Substitutions in an antibody Fv modelled against a DUF86 domain-containing protein

The antibody covered a mostly helical surface of its target, a DUF86 domain-containing protein, where acidic side chains lay among hydrophobic patches and a few lysines. All structures and binding effects described here were computational predictions, not measurements.

Target sequence: MNDRDLTILKKMIRYADEIEWTIEKMNLDFEMFESDFIAKNAIAMCILQIGELVGKLTEETKKKYNKMPWKDIRSIRNIAAHNYGELDNEVLWETVTDDIPKLKDYCENILSENNN

Starting antibody: VH: EVQLLESGGGLVQPGGSLRLSCAASGFTVSDYSMSWVRQAPGKGLEWVSSIKILRGDTYYADSVKGRFTISRDNSKNTLYLQMNSLRAEDTAVYYCARRKLFFKADEDDFEVWGQGTTVTVSS VL: QAVLTQPASLSASPGASASLTCTLRSGINVERALIYWYQQKPGSPPQYLLRYLSDSDKQQGSGVPSRFSGSKDASANAGILLISGLQSEDEADYYCMILRSGGEVFGGGTKLTVL

Predicted structure:
């Protein structure tokens, strides 16, 4: 795997960590998340960046790790784009609480296989 | 062979307690959002409780808040439902479920339900 | 006022189509809701069929035939499960579900009778 793709995966992990850190630091629950536009905007920006980063990965890497849900991760930015009045906060909160931790695990496993 | 196996159901008097277990195999229970869903005889599905991946945060239906506690034991790969102060209306088949993530994984990315365990609350 | 409303029963002939509705409570916009659909046969646990947010954001359950599909009717504020080419094994209870306040809400279910 080339150095550029490895850097992209590390950035995806960093944004996932920032989401989790924001939730932990603010001790967010769903009601606080729904009402706090500052936290929501910070989290939405991280989600947008993760979706953009998937688009920059080489096709070689996406093909090699074809069990990764690259299409679904790419589309995550659509969830964030709709957050400002289009998408239900319930779907965004589920993405943050369930899918982002799993995305991080996927990326960490790929890095572990390549940094041995 | 992803499987969920519920146990711990039975007959109990009102005000009693039971602990349901959901043994998972073929996956790690902390890697997924897990739910308890119940179905009273001749009735529809009712969500009871969930535990999320992030921080293991727990959520409960209003009908069970303060009486039921969802938990997991990662060393036993098992989900639990502690049910206290049981009422006749808690009589149901209790299912555990592994929720499908928004991100679709390949052949293993499917929602899994157990066969259920029956709880009867009757004097 | 129920969060999700489904008709209690629906009948249709083999080979026809069935359109099962899931109407969301006023104040919940169907266009933003991710709607999950489940099938349950007597004596069995529910089975996940599909989820539908939009034509660009939908997902078929593993092994679920393509004759099962999701859509929405915005004017009725309803999700729709369409079953085309009805077969006798499609006779079952059908539930919709949405996410609410960190939890889940199921509809009351529709009993589909095939002939």
């Amino acid at each position: 795997m080339n150095d550029r793709d490895l850097t992209i995966l590390k950035k995806m992990i960093r944004y996932a960590d920032e989401i989790e850190w924001t939730i932990e630091k603010m001790n967010l629950d769903f009601e606080m998340f729904e009402s706090d536009f500052i936290a929501k905007n910070a989290i939405a920006m991280c989600i947008l960046q993760i979706g953009e980063l998937v688009g920059k990965l080489t096709e070689e890497t996406k093909k090699k790790y074809n069990k990764m849900p690259w299409k679904d991760i790419r589309s995550i930015r659509n969830i964030a784009a709709h957050n400002y009045g289009e998408l239900d906060n319930e779907v965004l909160w589920e993405t943050v609480t369930d899918d982002i931790p799993k995305l991080k695990d996927y990326c960490e496993n790929i890095l572990s296989e390549n940094n041995n | 062979e992803v499987q969920l196996l519920e146990s711990g159901g039975g007959l109990v008097q009102p005000g009693g307690s039971l602990r349901l277990s959901c043994a998972a195999s073929g996956f790690t229970v902390s890697d997924y959002s897990m739910s308890w869903v119940r179905q009273a005889p001749g009735k529809g599905l009712e969500w009871v409780s969930s535990i999320k991946i992030l921080r293991g945060d727990t959520y409960y239906a209003d009908s069970v808040k303060g009486r039921f506690t969802i938990s997991r034991d990662n060393s036993k790969n098992t989900l639990y439902l502690q049910m206290n102060s049981l009422r006749a209306e808690d009589t149901a088949v209790y299912y555990c479920a592994r929720r499908k993530l928004f991100f679709k994984a390949d052949e293993d990315d499917f929602e899994v339900w157990g066969q259920g365990t029956t709880v009867t609350v009757s004097s | 006022q129920a969060v999700l409303t489904q008709p209690a029963s629906l009948s249709a002939s083999p080979g026809a189509s069935a359109s099962l509705t899931c109407t969301l409570r006023s104040g919940i916009n169907v266009e933003r809701a991710l709607i999950y659909w489940y099938q349950q046969k007597p004596g069995s646990p529910p089975q996940y069929l599909l989820r539908y947010l939009s034509d660009s954001d939908k997902q078929q359950g593993s092994g679920v035939p393509s004759r099962f599909s999701g859509s929405k009717d915005a004017s009725a504020n309803a999700g729709i499960l369409l079953i085309s080419g009805l077969q006798s094994e499609d006779e079952a209870d059908y539930y919709c579900m949405i996410l609410r306040s960190g939890g889940e809400v199921f509809g009351g279910g529709t009993k589909l009778t095939v002939l």

Residues were numbered sequentially along each chain. Antibody residues are marked heavy or light, and all others belong to the target. Each variant was made from, and compared with, the parent sequence, meaning the best design up to that point.

Heavy I53M/R55V changed two CDR-H2 residues. Heavy Ile53 had rested against Asp98 and Pro101, with a backbone hydrogen bond to Asp98, while heavy Arg55 had bonded to the Leu28 backbone. Computed binding went down sharply. The complex could not be modelled reliably, and neither substitution could be blamed alone.

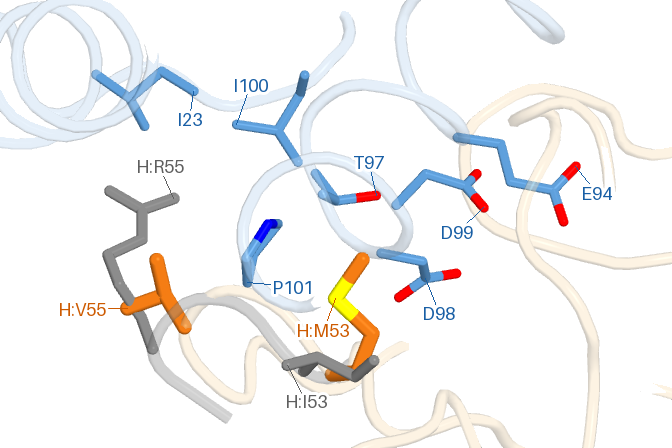
Heavy I53M/R55V is overlaid on the parent pose near Thr97, Asp98 and Pro101, with old side chains gray, new ones orange and target residues blue. Here and below, any dashes link polar atoms that lie close in one sampled model; some don't hold up in repeat predictions, and the text doesn't count them.

Light S101W replaced a CDR-L3 serine that touched Phe30 and bonded through its backbone to Glu90. Computed binding was essentially unchanged. Tryptophan lost the Phe30 contact but kept the backbone bond, suggesting that the side chain mattered little.

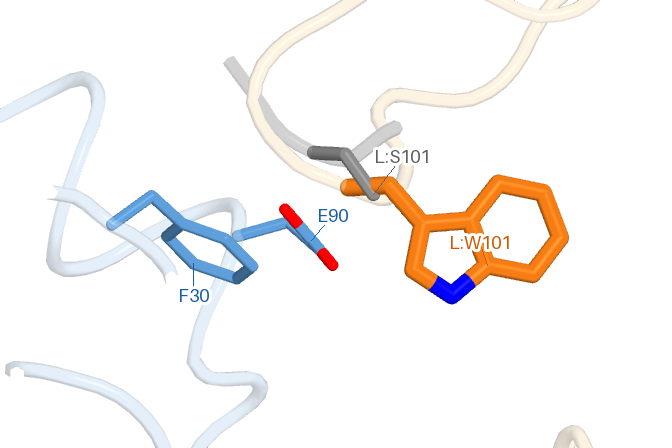
Light S101W is shown with Phe30 and Glu90.

Heavy D57L altered a CDR-H2 aspartate with no consistent target contact. Computed binding went up, and the substitution was carried forward. Leucine only grazed Trp93 and Thr97, but nearby heavy Arg55 exchanged its Leu28 bond for salt bridges to Glu20 and Glu24. Removing a negative charge near an acidic surface may have mattered more than the added packing.

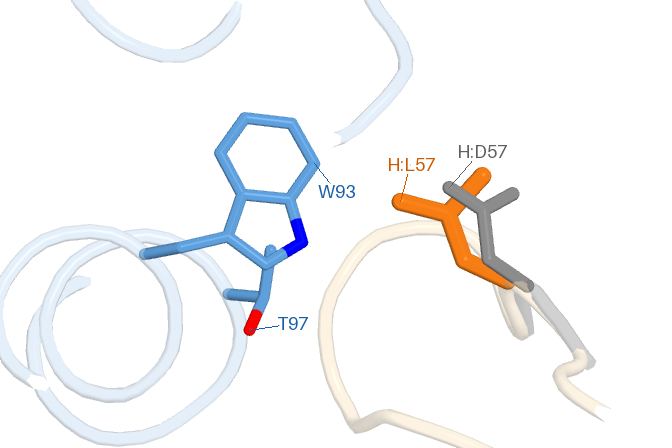
Heavy D57L is shown with Trp93 and Thr97.

In heavy F103K/light L99Y, the original CDR-H3 phenylalanine had nestled among Pro69, Asp72, Ile73, Ile76, Asp99 and Leu103, with a backbone bond to Asp99, and the CDR-L3 leucine had touched Glu94. Computed binding held level. Lysine contacted only Asp72, while tyrosine stayed against Glu94. The contacts did not explain why losing so much packing was tolerated.

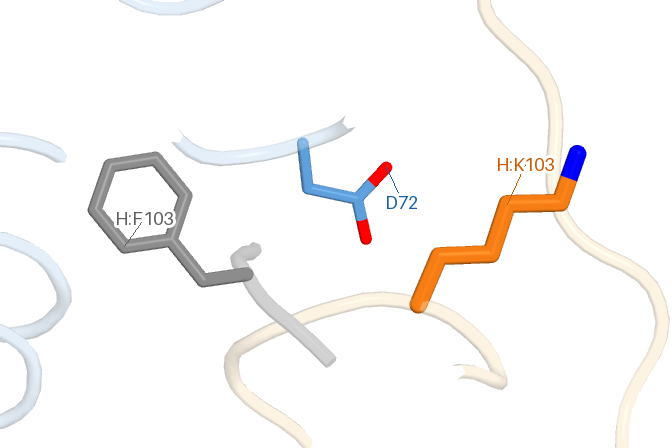
Heavy F103K is shown beside Asp72, with the parent overlaid on the variant pose.

Heavy I53R changed only the isoleucine lying against Asp98 and Pro101. This sent computed binding far down, and no dependable pose emerged. A long, charged side chain probably fitted poorly where a compact hydrophobic one had sat.

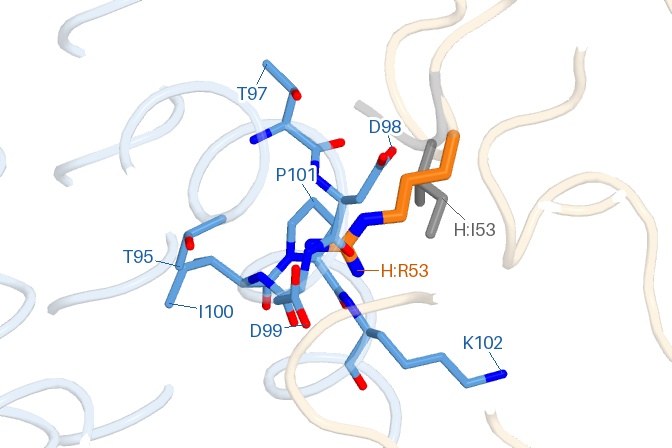
Heavy I53R is overlaid on the parent pose near Asp98 and Pro101.

Light G102Y replaced a CDR-L3 glycine that brushed Phe30 and Glu90. Computed binding went down. Tyrosine hydrogen-bonded to Glu31, but among other shifts, heavy Phe102 lost contact with Ile79 and heavy Ala105 with Tyr106. The added bulk may have disturbed the seating of CDR-H3.

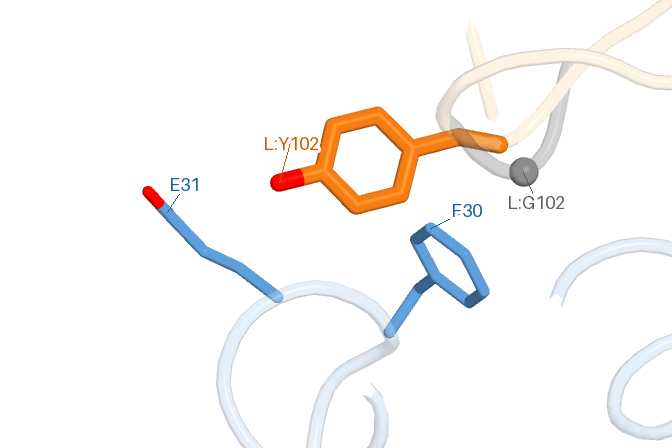
Light G102Y is shown with Phe30 and Glu31.

Heavy L101I reshaped a CDR-H3 side chain that touched Asp98, Asp99 and Lys102. There was no appreciable change in computed binding. Isoleucine retained only Lys102, so packing against the aspartates appeared dispensable here.

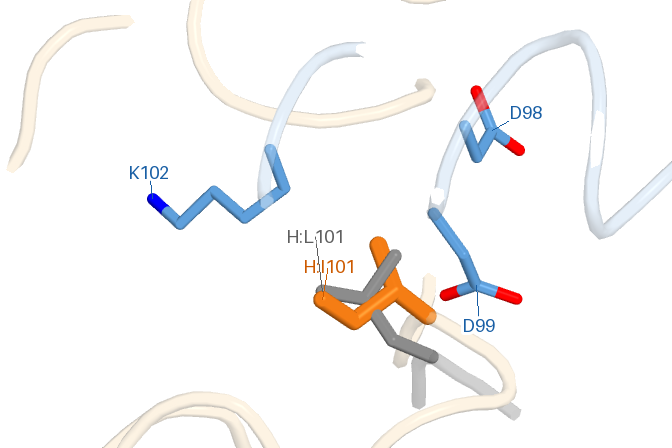
Heavy L101I is shown with Asp98, Asp99 and Lys102.

Heavy S33Y/K104I replaced a CDR-H1 serine that just reached Asp98 and a CDR-H3 lysine whose backbone bonded to Asp72. Computed binding stayed about the same. Tyrosine leaned on Asp98, and isoleucine settled among Ile73, Ile76, Asp99, Lys102 and Leu103. These gains may have been offset, as heavy Leu101 lost packing and heavy Arg55 lost its Glu20 salt bridge.

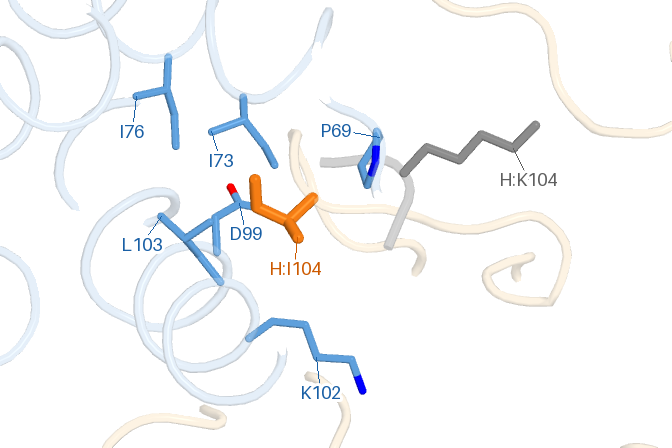
Heavy K104I is shown near Ile73, Ile76 and Asp99, with the parent overlaid on the variant pose.

Heavy I53D/Y59I exchanged the isoleucine beside Asp98 and Pro101, along with a CDR-H2 tyrosine hydrogen-bonded to Trp93. Computed binding went down steeply, with no trustworthy pose. Repulsion from Asp98 and loss of the tyrosine hydroxyl were both plausible causes, but could not be separated.

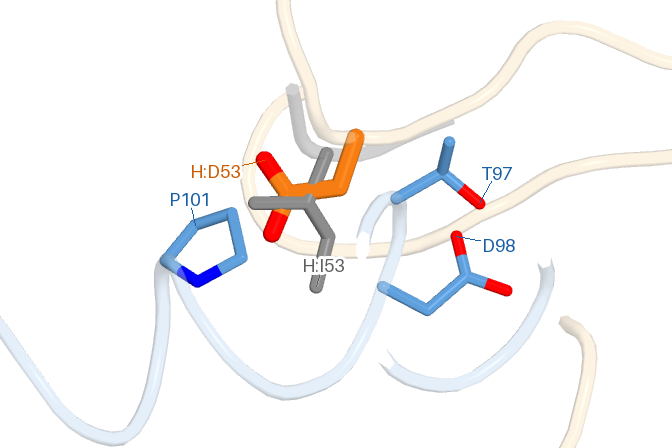
Heavy I53D is shown with Thr97, Asp98 and Pro101.

Heavy A105S added a hydroxyl to the CDR-H3 alanine resting on Tyr106. Computed binding scarcely moved. Serine made only glancing contact with Lys67 and Tyr106, and was probably too small to offer anything new.

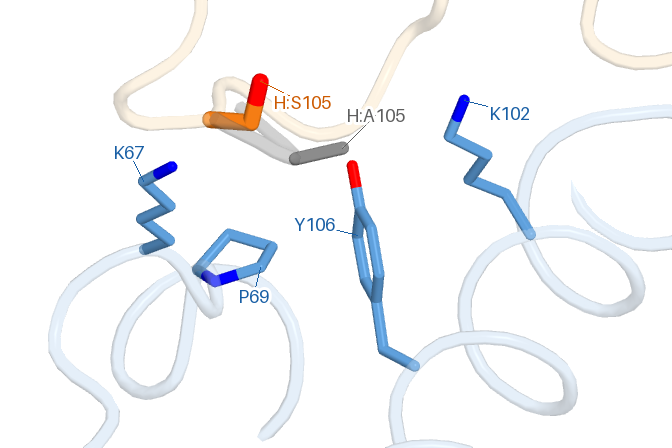
Heavy A105S is shown with Lys67, Pro69, Lys102 and Tyr106.

Heavy A105Y/D106S changed the same alanine and the adjacent aspartate, which had lightly touched Lys67 and Tyr106. With this pair, computed binding went up, and both entered the parent sequence. Tyrosine lay against Pro69, Asp99, Lys102 and Leu103 and hydrogen-bonded to the Asp99 and Leu103 backbones, while serine found no stable partner. The ring likely filled space that alanine had left open, although removing the negative charge could also have helped.

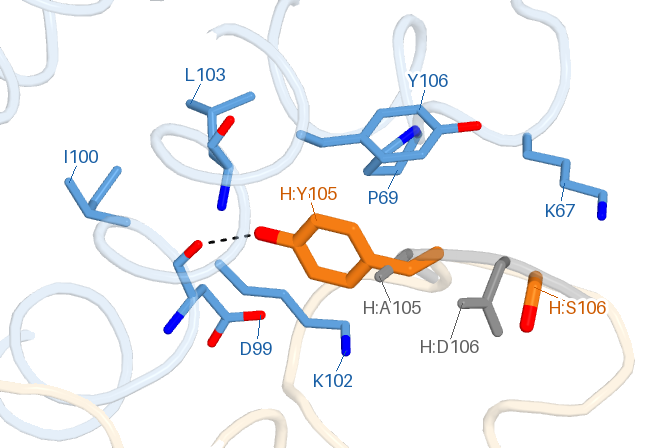
Heavy A105Y/D106S is shown with Lys67, Pro69, Asp99, Lys102, Leu103 and Tyr106.

Heavy K104R replaced the lysine that engaged Asp72 only through its backbone. Computed binding went up markedly, and this variant became the parent sequence. Arginine kept the backbone bond and added packing and a salt bridge with Asp72, probably because its broad guanidinium group met the carboxylate better than the lysine amine could. Nearby, heavy Tyr105 now bonded to the Asp99 side chain, and heavy Ser106 to the Asn66 backbone.

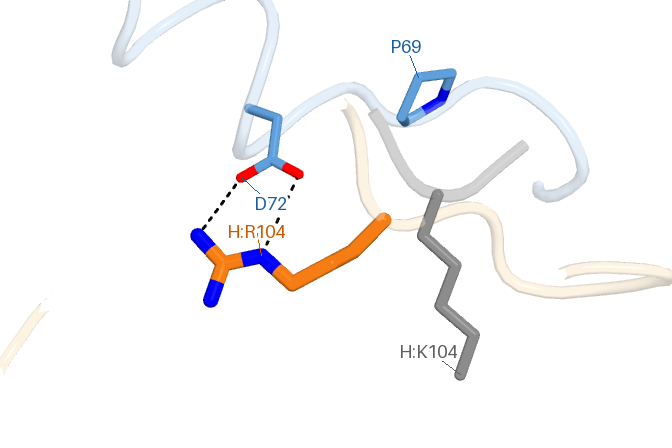
Heavy K104R is shown with Pro69 and Asp72.

Heavy I53H/light R32N altered the isoleucine on Asp98 and Pro101 and a CDR-L1 arginine bonded to the Gly85 backbone. Computed binding went down by a wide margin. Histidine preserved the isoleucine's contacts, but heavy Asp31, Ser33 and Lys52 lost interactions with Lys102 or Asp98, and asparagine merely skimmed Asn83 and Asp88. Either substitution could have been responsible.

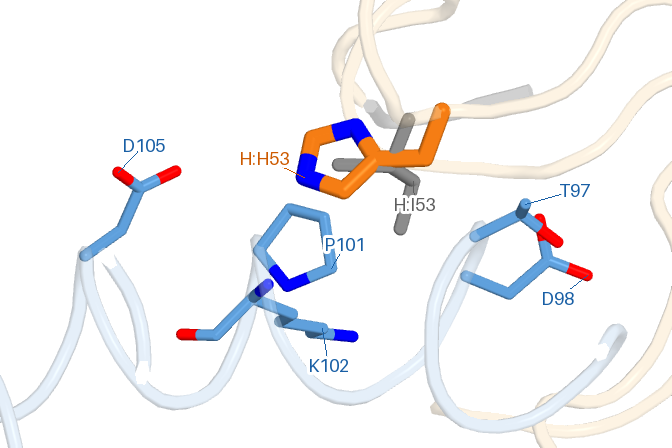
Heavy I53H is shown with Asp98, Pro101 and Lys102.

Heavy F103M removed the ring sitting among Pro69, Asp72, Ile73, Ile76, Thr95 and Asp99. Computed binding remained comparable. Methionine reached all of these except Thr95, suggesting that an aromatic ring was unnecessary.

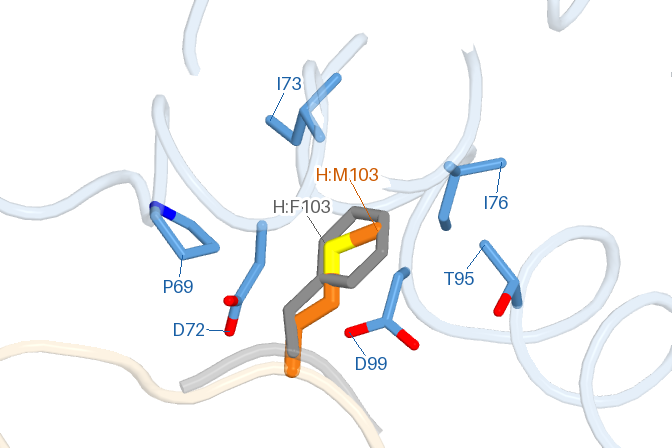
Heavy F103M is shown with Pro69, Asp72, Ile73, Ile76, Thr95 and Asp99.

Heavy K52A shortened a CDR-H2 lysine that formed salt bridges with Glu94 and Asp98 and lay along Thr97 and Asp98. Computed binding went down substantially. Alanine hardly reached Thr97 and Asp98, and the loss of charge pairing with this acidic stretch was the likely cause.

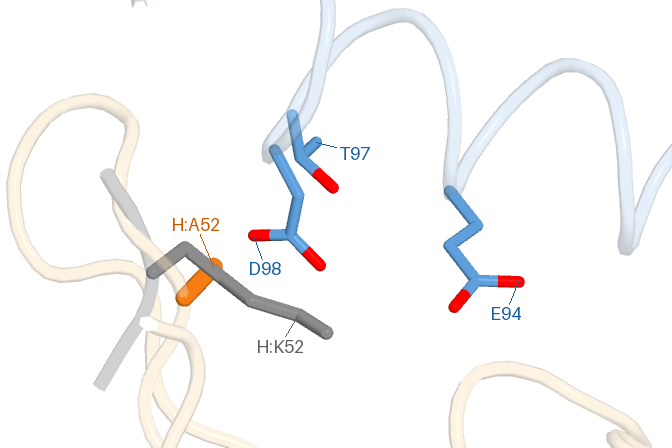
Heavy K52A is shown with Glu94, Thr97 and Asp98.

Heavy Y105R replaced the tyrosine that touched Pro69, Lys102 and Tyr106 and hydrogen-bonded to Asp99. The substitution drove computed binding far down. Arginine left that site for Asp72, and heavy Arg104 lost its backbone bond there. The new residue may have both vacated a useful niche and competed with its neighbour.

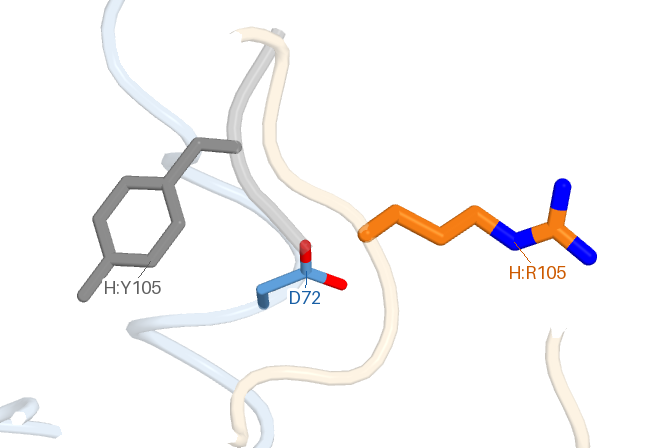
Heavy Y105R is shown beside Asp72, with the parent overlaid on the variant pose.

The best design overall carried heavy D57L/K104R/A105Y/D106S with an unchanged light chain. Its computed binding was far above that of the start, and its interface was predicted with confidence.

Final antibody: VH: EVQLLESGGGLVQPGGSLRLSCAASGFTVSDYSMSWVRQAPGKGLEWVSSIKILRGLTYYADSVKGRFTISRDNSKNTLYLQMNSLRAEDTAVYYCARRKLFFRYSEDDFEVWGQGTTVTVSS VL: QAVLTQPASLSASPGASASLTCTLRSGINVERALIYWYQQKPGSPPQYLLRYLSDSDKQQGSGVPSRFSGSKDASANAGILLISGLQSEDEADYYCMILRSGGEVFGGGTKLTVL

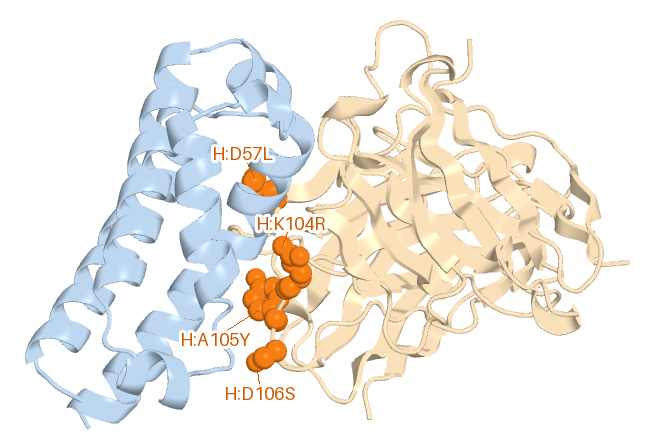
The final complex is shown with the target pale blue, the antibody pale orange and the side chains that differ from the start as orange spheres.

The predictions favored an interface carried mainly by CDR-H2 and CDR-H3, with positive charges placed against specific carboxylates: lysine at heavy 52 for Glu94 and Asp98, and arginine at heavy 104 for Asp72. They also favored isoleucine at heavy 53 against Pro101, leucine over aspartate at heavy 57, and tyrosine at heavy 105, accompanied by serine at heavy 106. Heavy 103 covered the Ile73 and Ile76 patch with either phenylalanine or methionine. Heavy Leu54 and Phe102 supplied further hydrophobic contacts but were never varied.

The changes to avoid, according to the predictions, were truncating heavy Lys52, putting tyrosine in place of light Gly102, and replacing heavy Ile53, although only arginine was tried there alone. Arginine at heavy 53 or 105 sharply lowered computed binding, so even on this acidic surface, positive charge appeared useful only where the geometry suited it.